The target was a MarR-family DNA-binding transcriptional regulator from Pseudomonadota. Its site was a helical surface where glutamates border a small nonpolar patch, and the binder was a 118-residue nanobody. All structures and binding effects here were computed, and none was measured.

Target sequence: MAGRRQSDATELEAAQPAGAGGFSLGDFLPYRLSVTTNRISRAFAERYSARFGLSIPEWRVLAVLGSFAPLSSNEICERTAMDKAKVSRAVALLTGKGLVDRAAHPEDQRLLRLSLSPRGRGTFEAVVPIAEELEAELTAELSAEERAVLDRCLERLGSAVGRLARPDER

Starting nanobody: QVQLQESGGGLVQAGGSLRLSCTTSGFTFEIPALSWFRQAPGEEREFVGRILYKTGVIRYADSVKGRFTISRDNAKNTFYLQMNSLKTEDTAVYYCAALDTGSLELYWGQGTQVTVSS

Backbone model:
């Protein structure tokens, strides 16, 4: 197997033609962020899936409502960066679990606002310490200075994305 | 049998200090964190701070950072909230809460009143 694996290793090197035009995916920042985010999300899912019965989209909606409710579905989409269909499914599942309430807007009954039910608030408060422990474990190797730089870079990239999407409004 | 008991509340003048205690007992599983919350009359319960058991990381609400300090005494199964530079806005009933990771149940104390007079 080892001798034949030299040929396989050469084929793997040749299979990196994505970098043949000078492009290196491993150095491409959006790819690095996406992979890192997906790995973090998987670690969260392993802590939540069997214990709280929450999917990643459900957790994201629950967390946004726990922090910023009342919100419309559009506002949830904006805060989670999730598409409308995914938000709609997560809200429906959370509502069916009795964790999210729908309420008419106090000044305009035609508008609906979403918030956590009392049971949803309890669930959110139970999950938060576990999520914070995972965050602390994840960032244990970062100094306070490194964390501050990371926070600033994330904010700057978020602003840059907003300018790219709406350049004539800047 | 799981119990959380707050103590140390009372009346204090603005600018003063007060130390709250939360004694824990009856937990058969790991407690991942001990949290402090407060509730003023007519308001929703508000997060104050939390100490994570495994890592020792402590987080505070922005409204209390620099004024409040959380600590623990493992020998006494007791957690403390040291409140300095108290403001009238800090007037509330203060609660401790802890999650039992085995049951996934969040347990609350009965609360202790803190009143800050001007």
């Amino acid at each position: 197997m080892a001798g034949r694996r030299q040929s396989d290793a050469t084929e793997l090197e040749a299979a990196q033609p994505a970098g043949a035009g000078g492009f290196s995916l491993g150095d491409f920042l959006p790819y690095r962020l996406s992979v890192t985010t997906n790995r973090i999300s998987r670690a969260f899912a392993e802590r939540y899936s069997a214990r709280f019965g929450l999917s990643i989209p459900e957790w994201r909606v629950l967390a946004v409502l726990g922090s910023f409710a009342p919100l419309s579905s559009n506002e949830i989409c904006e805060r989670t960066a999730m598409d409308k269909a995914k938000v709609s499914r997560a809200v429906a599942l959370l509502t069916g679990k009795g964790l999210v309430d729908r309420a008419a807007h106090p000044e305009d009954q035609r508008l609906l606002r979403l918030s956590l039910s009392p049971r949803g608030r309890g669930t959110f408060e139970a999950v938060v310490p576990i999520a914070e422990e995972l965050e602390a474990e994840l960032t244990a190797e970062l100094s306070a200075e490194e964390r501050a730089v990371l926070d600033r870079c994330l904010e700057r990239l978020g602003s840059a994305v907003g300018r790219l999407a709406r350049p004539d409004e800047r | 049998q799981v119990q959380l008991q707050e103590s140390g509340g009372g009346l204090v003048q603005a600018g003063g200090s007060l130390r709250l205690s939360c004694t824990t007992s009856g937990f058969t599983f790991e407690i991942p964190a001990l949290s402090w919350f407060r509730q003023a009359p007519g308001e929703e319960r508000e997060f104050v701070g939390r100490i994570l058991y495994k890592t020792g990381v402590i987080r505070y609400a922005d409204s209390v950072k620099g004024r409040f300090t959380i600590s623990r005494d493992n020998a006494k199964n007791t957690f403390y909230l040291q409140m300095n530079s108290l403001k009238t806005e800090d007037t509330a009933v203060y609660y401790c809460a802890a999650l039992d990771t085995g049951s996934l149940e969040l347990y609350w104390g009965q609360g202790t009143q803190v009143t800050v007079s001007s």

Numbering is sequential along each chain, not by an antibody scheme, and residues are the binder's unless assigned to the target. Initially, CDR2 faced the target's Glu132, Glu133, Glu135 and Glu137, while CDR3 lay against target Arg51, Phe52, Glu125, Ala126 and Ile130.

## Step 1: positions 54 and 101

Serine in place of Lys54, with isoleucine in place of Thr101, looked like an upgrade in silico and became the running best. Ser54 traded a salt bridge to target Glu137 for hydrogen bonds to target Glu133, while position 101 lost its backbone hydrogen bond to target Arg51. Neither edit could be credited separately.

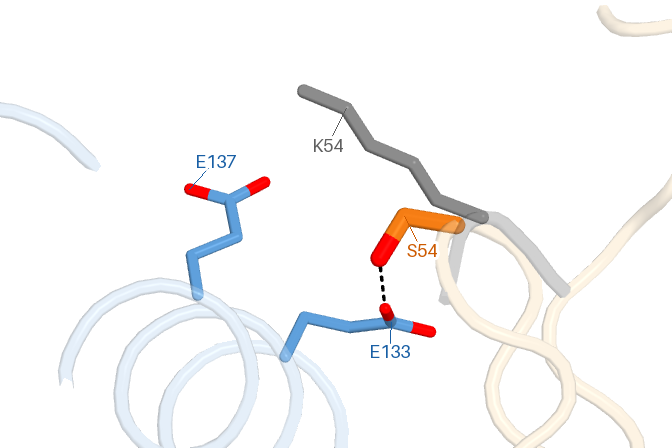
Serine in place of Lys54 near target Glu133 and Glu137, with the old side chain gray, the new orange and target residues blue. Each close-up shows one of several predicted models, with close polar atoms joined by dashes; some don't hold up in repeat predictions, and the text doesn't count them.

## Step 2: position 32

With isoleucine in place of Pro32, the complex was predicted to form less readily. Neither CDR1 residue made lasting contact, so the effect was probably indirect: Tyr53 lost a backbone hydrogen bond to target Glu133 and Trp108 left target Glu125, although Leu52 reached target Pro129.

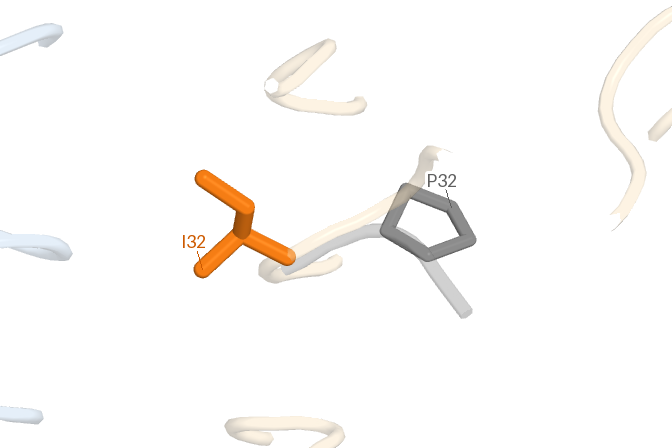
Isoleucine in place of Pro32, with no target residue near enough to draw.

## Step 3: positions 32 and 104

In the model, isoleucine in place of Pro32 and threonine in place of Leu104 made the binder stickier, and both were kept. Thr104 stayed against target Arg51 and Phe52 but left target Ile130, and Ile101 gained a backbone hydrogen bond to that arginine. Since Ile32 alone had hurt, the smaller threonine probably drove the gain.

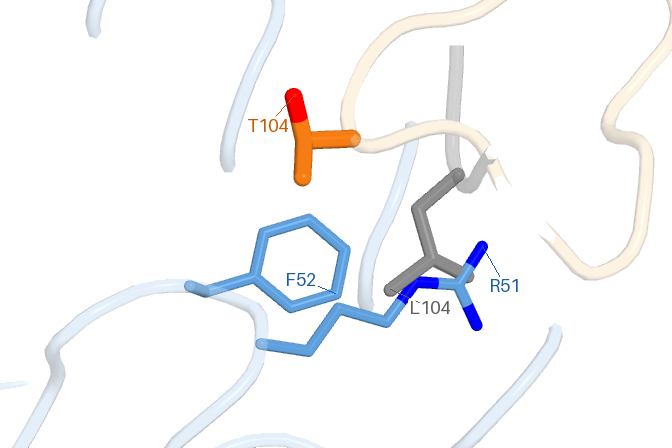
Threonine in place of Leu104 beside target Arg51 and Phe52, with the old binder laid onto the new pose.

## Step 4: positions 102 to 104

For aspartate in place of Gly102, tyrosine in place of Ser103 and serine in place of Thr104, predicted binding was sharply down. The loop met target Arg51 and Phe52 as before, so the contacts did not explain the loss.

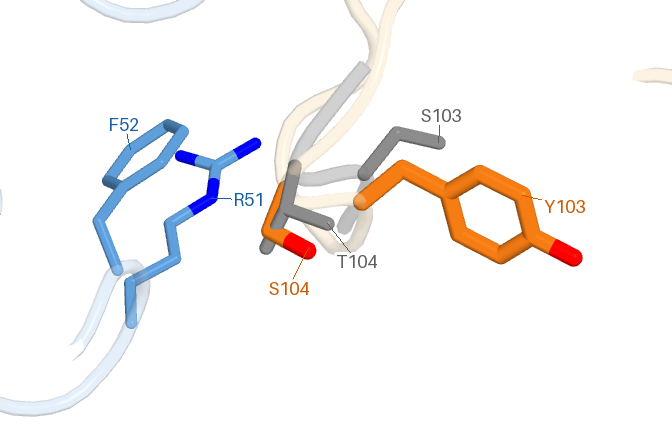
Serine in place of Thr104 and tyrosine in place of Ser103, beside target Arg51 and Phe52.

## Step 5: positions 50 and 102

With histidine in place of Arg50 and tryptophan in place of Gly102, computed binding seemed far weaker than for the running best. The variant could not be placed reliably. Arg50 had rested on target Pro129 and paired with target Glu132, a salt bridge that a shorter, mostly neutral histidine would struggle to make. The bulky tryptophan may also have hurt.

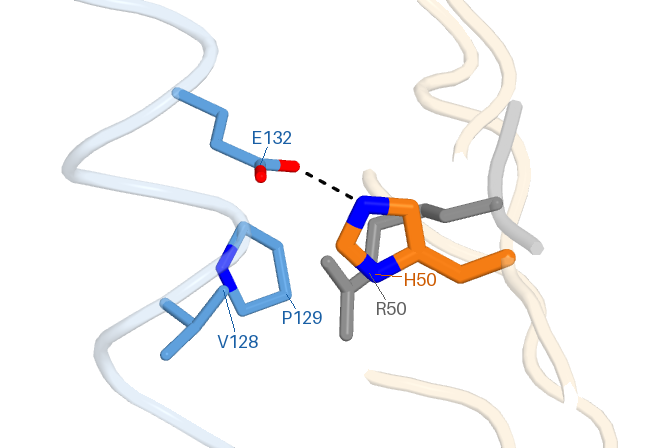
Histidine in place of Arg50, near target Val128, Pro129 and Glu132.

## Step 6: position 55

Introducing aspartate in place of Thr55 greatly decreased predicted affinity. The position lost its backbone hydrogen bond to target Glu133 and only grazed target Ala136, while Leu52 and Ser54 also lost interactions with that glutamate. The acidic surface probably repelled the added negative charge.

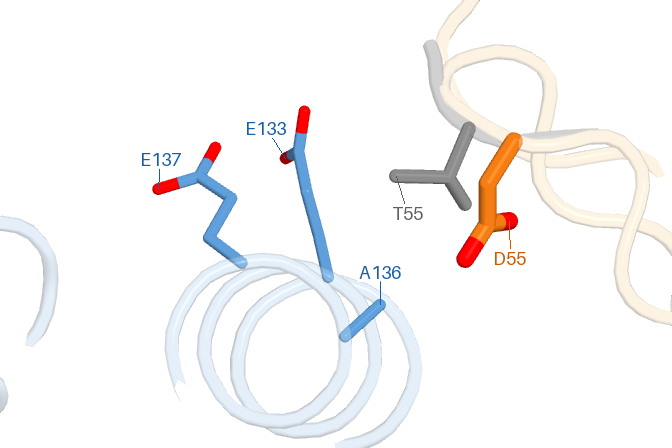
Aspartate in place of Thr55, near target Glu133, Ala136 and Glu137.

## Step 7: positions 52 and 55

Tyrosine in place of Leu52, with serine in place of Thr55, looked like a major downgrade in silico. Tyr52 added a hydrogen bond to target Glu132, but Ser55 held no stable contact and Ser54 let go of target Glu133. The new bond apparently could not compensate.

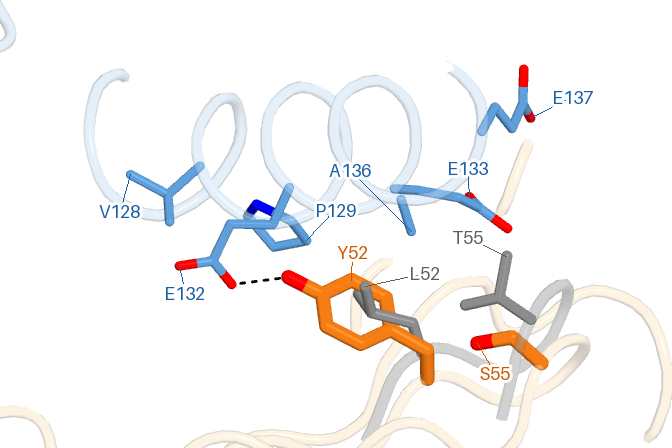
Tyrosine in place of Leu52 and serine in place of Thr55, near target Pro129, Glu132, Glu133 and Ala136.

## Step 8: positions 99 and 100

With lysine in place of Leu99 and glutamate in place of Asp100, the complex was expected to form far less readily. The binder shifted, and positions 100 and 101 lost backbone hydrogen bonds to target Arg51. Lys99 still covered target Ala126, Pro129 and Ile130, but a charge probably suited that nonpolar patch poorly.

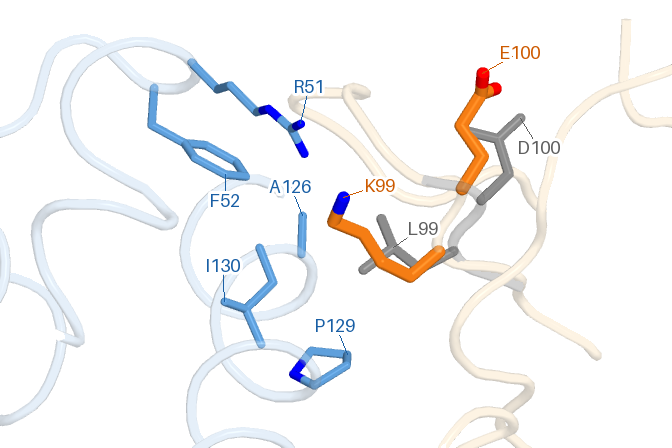
Lysine in place of Leu99 and glutamate in place of Asp100, near target Arg51, Ala126, Pro129 and Ile130.

## Step 9: positions 50 and 52

Leucine in place of Arg50 and proline in place of Leu52 left the modelled binder much less sticky. No trustworthy arrangement emerged. Leucine could not replace the salt bridge to target Glu132, and proline may have distorted CDR2 where Leu52 had touched target Pro129, Glu132 and Glu133.

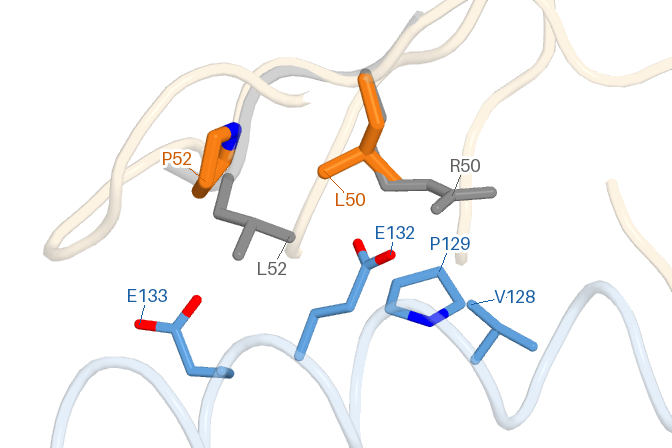
Leucine in place of Arg50 and proline in place of Leu52, laid onto the earlier pose near target Pro129, Glu132 and Glu133.

## Step 10: positions 54 and 106

For threonine in place of Ser54 and aspartate in place of Leu106, predicted binding was steeply down. The binder's placement was uncertain. Leu106 had lain against target Glu125 and Ala126, where aspartate would plausibly lose packing and add repulsion, though threonine might also have disturbed the hydrogen bond to target Glu133.

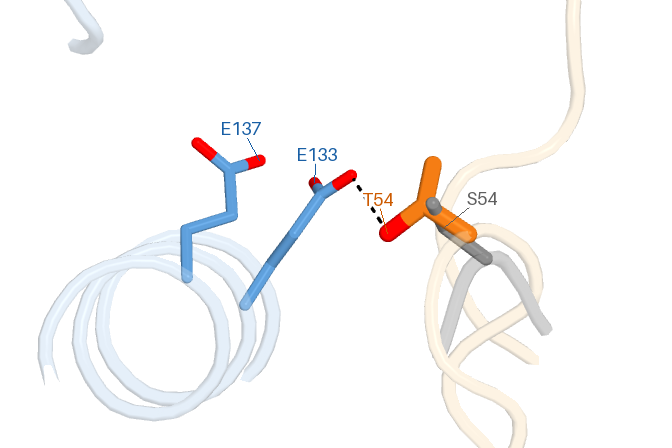
Threonine in place of Ser54, near target Glu133 and Glu137.

## Step 11: position 54

With lysine in place of Ser54, computed binding seemed stronger than for the running best, and the edit was kept. Serine had engaged only target Glu133, whereas the restored lysine also formed a salt bridge with target Glu137. Its length and positive charge probably suited this acidic edge.

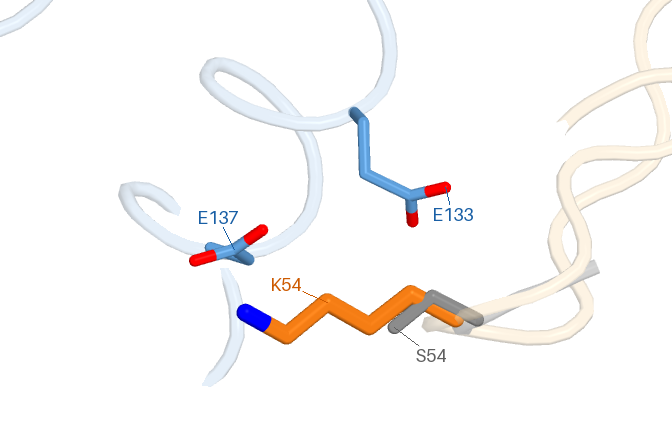
Lysine in place of Ser54, near target Glu133 and Glu137.

## Step 12: positions 59 and 103

Introducing tyrosine in place of Arg59 and alanine in place of Ser103 left predicted affinity about unchanged, and neither was kept. Salt bridges to target Glu132 and Glu135 disappeared, as did backbone hydrogen bonds from positions 100 and 103 to target Arg51. Those contacts were either dispensable or somehow offset.

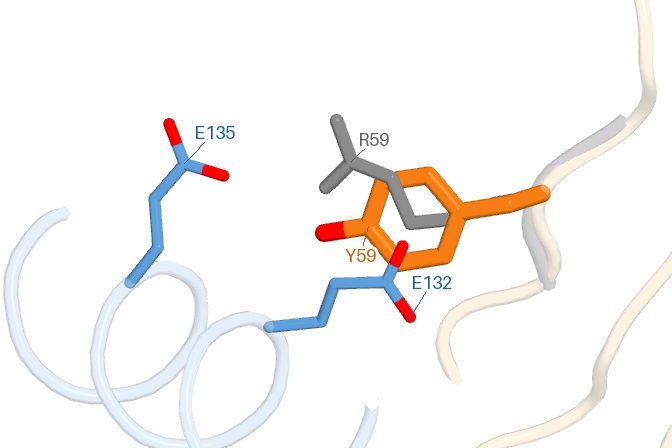
Tyrosine in place of Arg59, near target Glu132 and Glu135.

## Step 13: position 52

Checked alone in silico, tyrosine in place of Leu52 looked like a large downgrade. It gained a hydrogen bond to target Glu132 but came off target Glu133, as did Lys54. The larger ring probably kept the loop from seating closely.

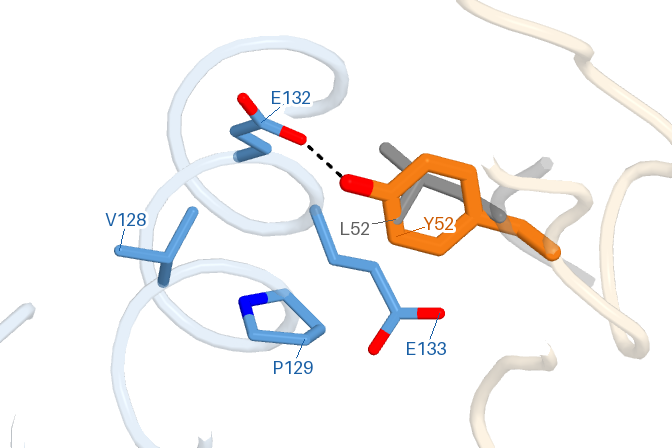
Tyrosine in place of Leu52, near target Pro129, Glu132 and Glu133.

## Step 14: positions 99, 102 and 103

With lysine in place of Leu99, leucine in place of Gly102 and glutamate in place of Ser103, the complex was predicted to form less readily. Leu102 gained a backbone hydrogen bond to target Arg51 while positions 100 and 103 lost theirs. Lysine again sat on the target's nonpolar patch, a plausible cost that was not isolated.

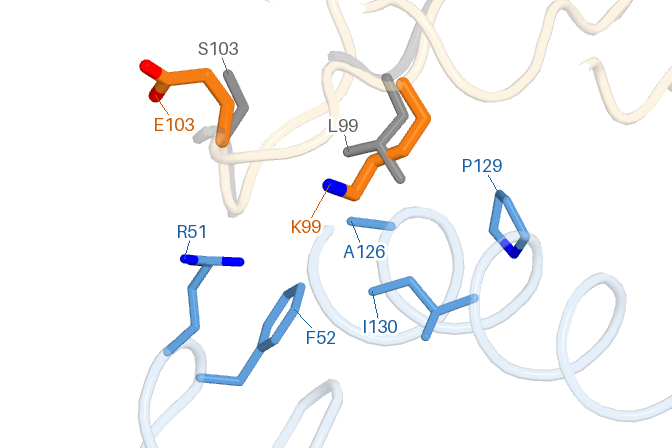
Lysine in place of Leu99 and glutamate in place of Ser103, near target Arg51, Phe52, Ala126, Pro129 and Ile130.

## Step 15: position 101

Threonine in place of Ile101 made the modelled binder about as sticky as before, so isoleucine stayed. The backbone hydrogen bond to target Arg51 faded to a glancing touch, and Lys54 and Thr55 lost hydrogen bonds to target Glu133. The contacts did not explain why this cost so little.

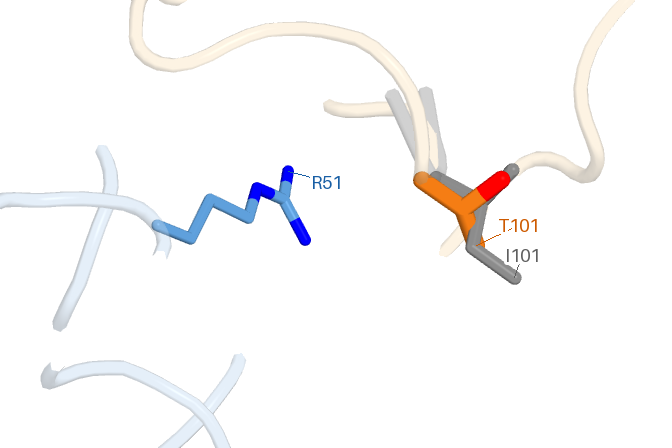
Threonine in place of Ile101, beside target Arg51.

## Step 16: positions 52, 55 and 102

For phenylalanine in place of Leu52, lysine in place of Thr55 and serine in place of Gly102, predicted binding was down. The ring kept leucine's contacts and position 102 still brushed target Arg51, but positions 54 and 55 both released target Glu133. That loosening probably contributed.

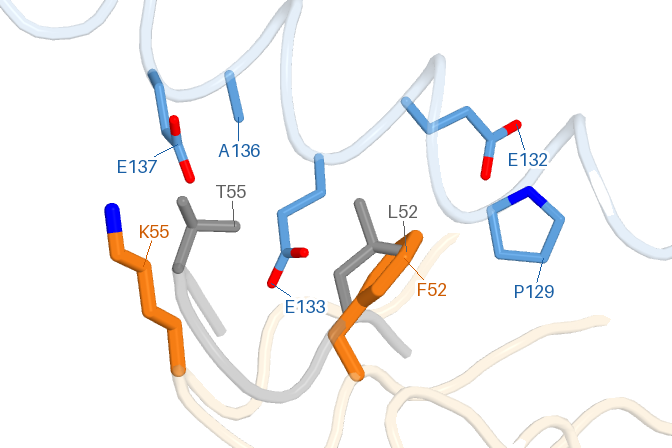
Phenylalanine in place of Leu52 and lysine in place of Thr55, near target Pro129, Glu133 and Glu137.

## Step 17: positions 50, 54 and 104

With lysine in place of Arg50, histidine in place of Lys54 and methionine in place of Thr104, computed binding seemed far below the running best. There was no dependable structure to interpret. The salt bridges to target Glu132 and Glu137 and the packing against target Arg51 and Phe52 were all at risk, so blame could not be divided.

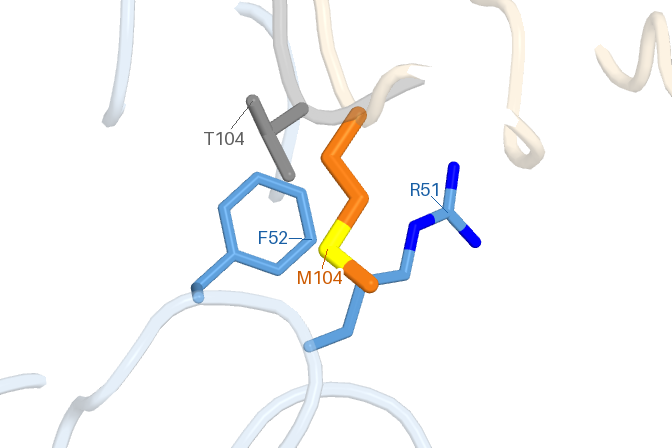
Methionine in place of Thr104, laid onto the earlier pose beside target Arg51 and Phe52.

## Step 18: positions 55, 101 and 105

Introducing serine in place of Thr55, threonine in place of Ile101 and leucine in place of Glu105 increased predicted affinity, and all were kept. Ser55 preserved the hydrogen bonds to target Glu133, although Thr101 only grazed target Arg51 and Lys54 lost its salt bridge. Glu105 had skimmed target Ala126, whereas leucine settled against target Gly122. Trading an acid for packing may have helped, but was not tested alone.

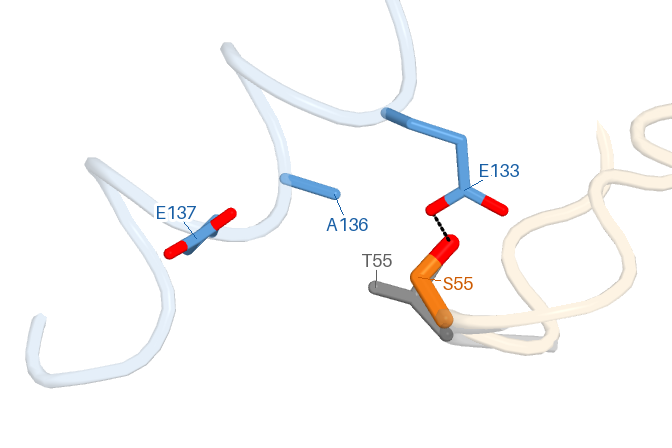
Serine in place of Thr55, near target Glu133, Ala136 and Glu137.

## What the predictions favored

Step 18 gave the best design, predicted to bind far better than the start, with a confidently modelled interface. It differed from the start by Ile32, Ser55, Thr104 and Leu105.

Final nanobody: QVQLQESGGGLVQAGGSLRLSCTTSGFTFEIIALSWFRQAPGEEREFVGRILYKSGVIRYADSVKGRFTISRDNAKNTFYLQMNSLKTEDTAVYYCAALDTGSTLLYWGQGTQVTVSS

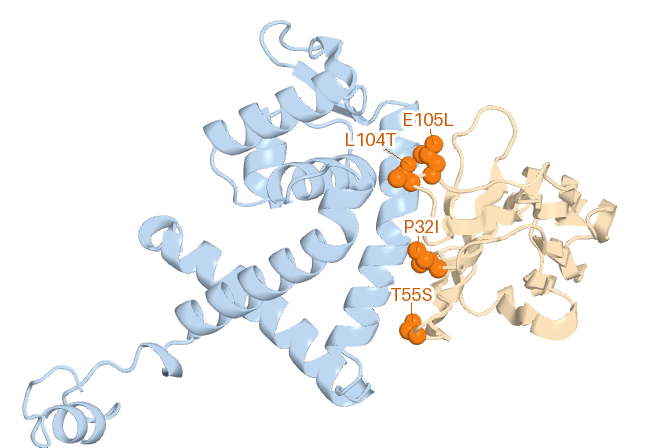
The whole final complex, with the target pale blue, the binder pale orange and side chains that differ from the start as orange spheres.

Against the target's glutamates, the predictions favored arginine at binder position 50 to pair with target Glu132, leucine at 52, lysine at 54, and a small hydroxyl side chain at 55 to hydrogen-bond with target Glu133. Every replacement of Arg50 fared badly, though always alongside other edits, while Arg59 appeared more negotiable.

In CDR3, they favored leucines at 99, 105 and 106 along the target surface from Gly122 to Ile130, and threonine at 104 against target Arg51 and Phe52, mostly on the evidence of combined edits. The clearest things to avoid were tyrosine at 52 and aspartate at 55, followed less certainly by lysine at 99 and aspartate at 106.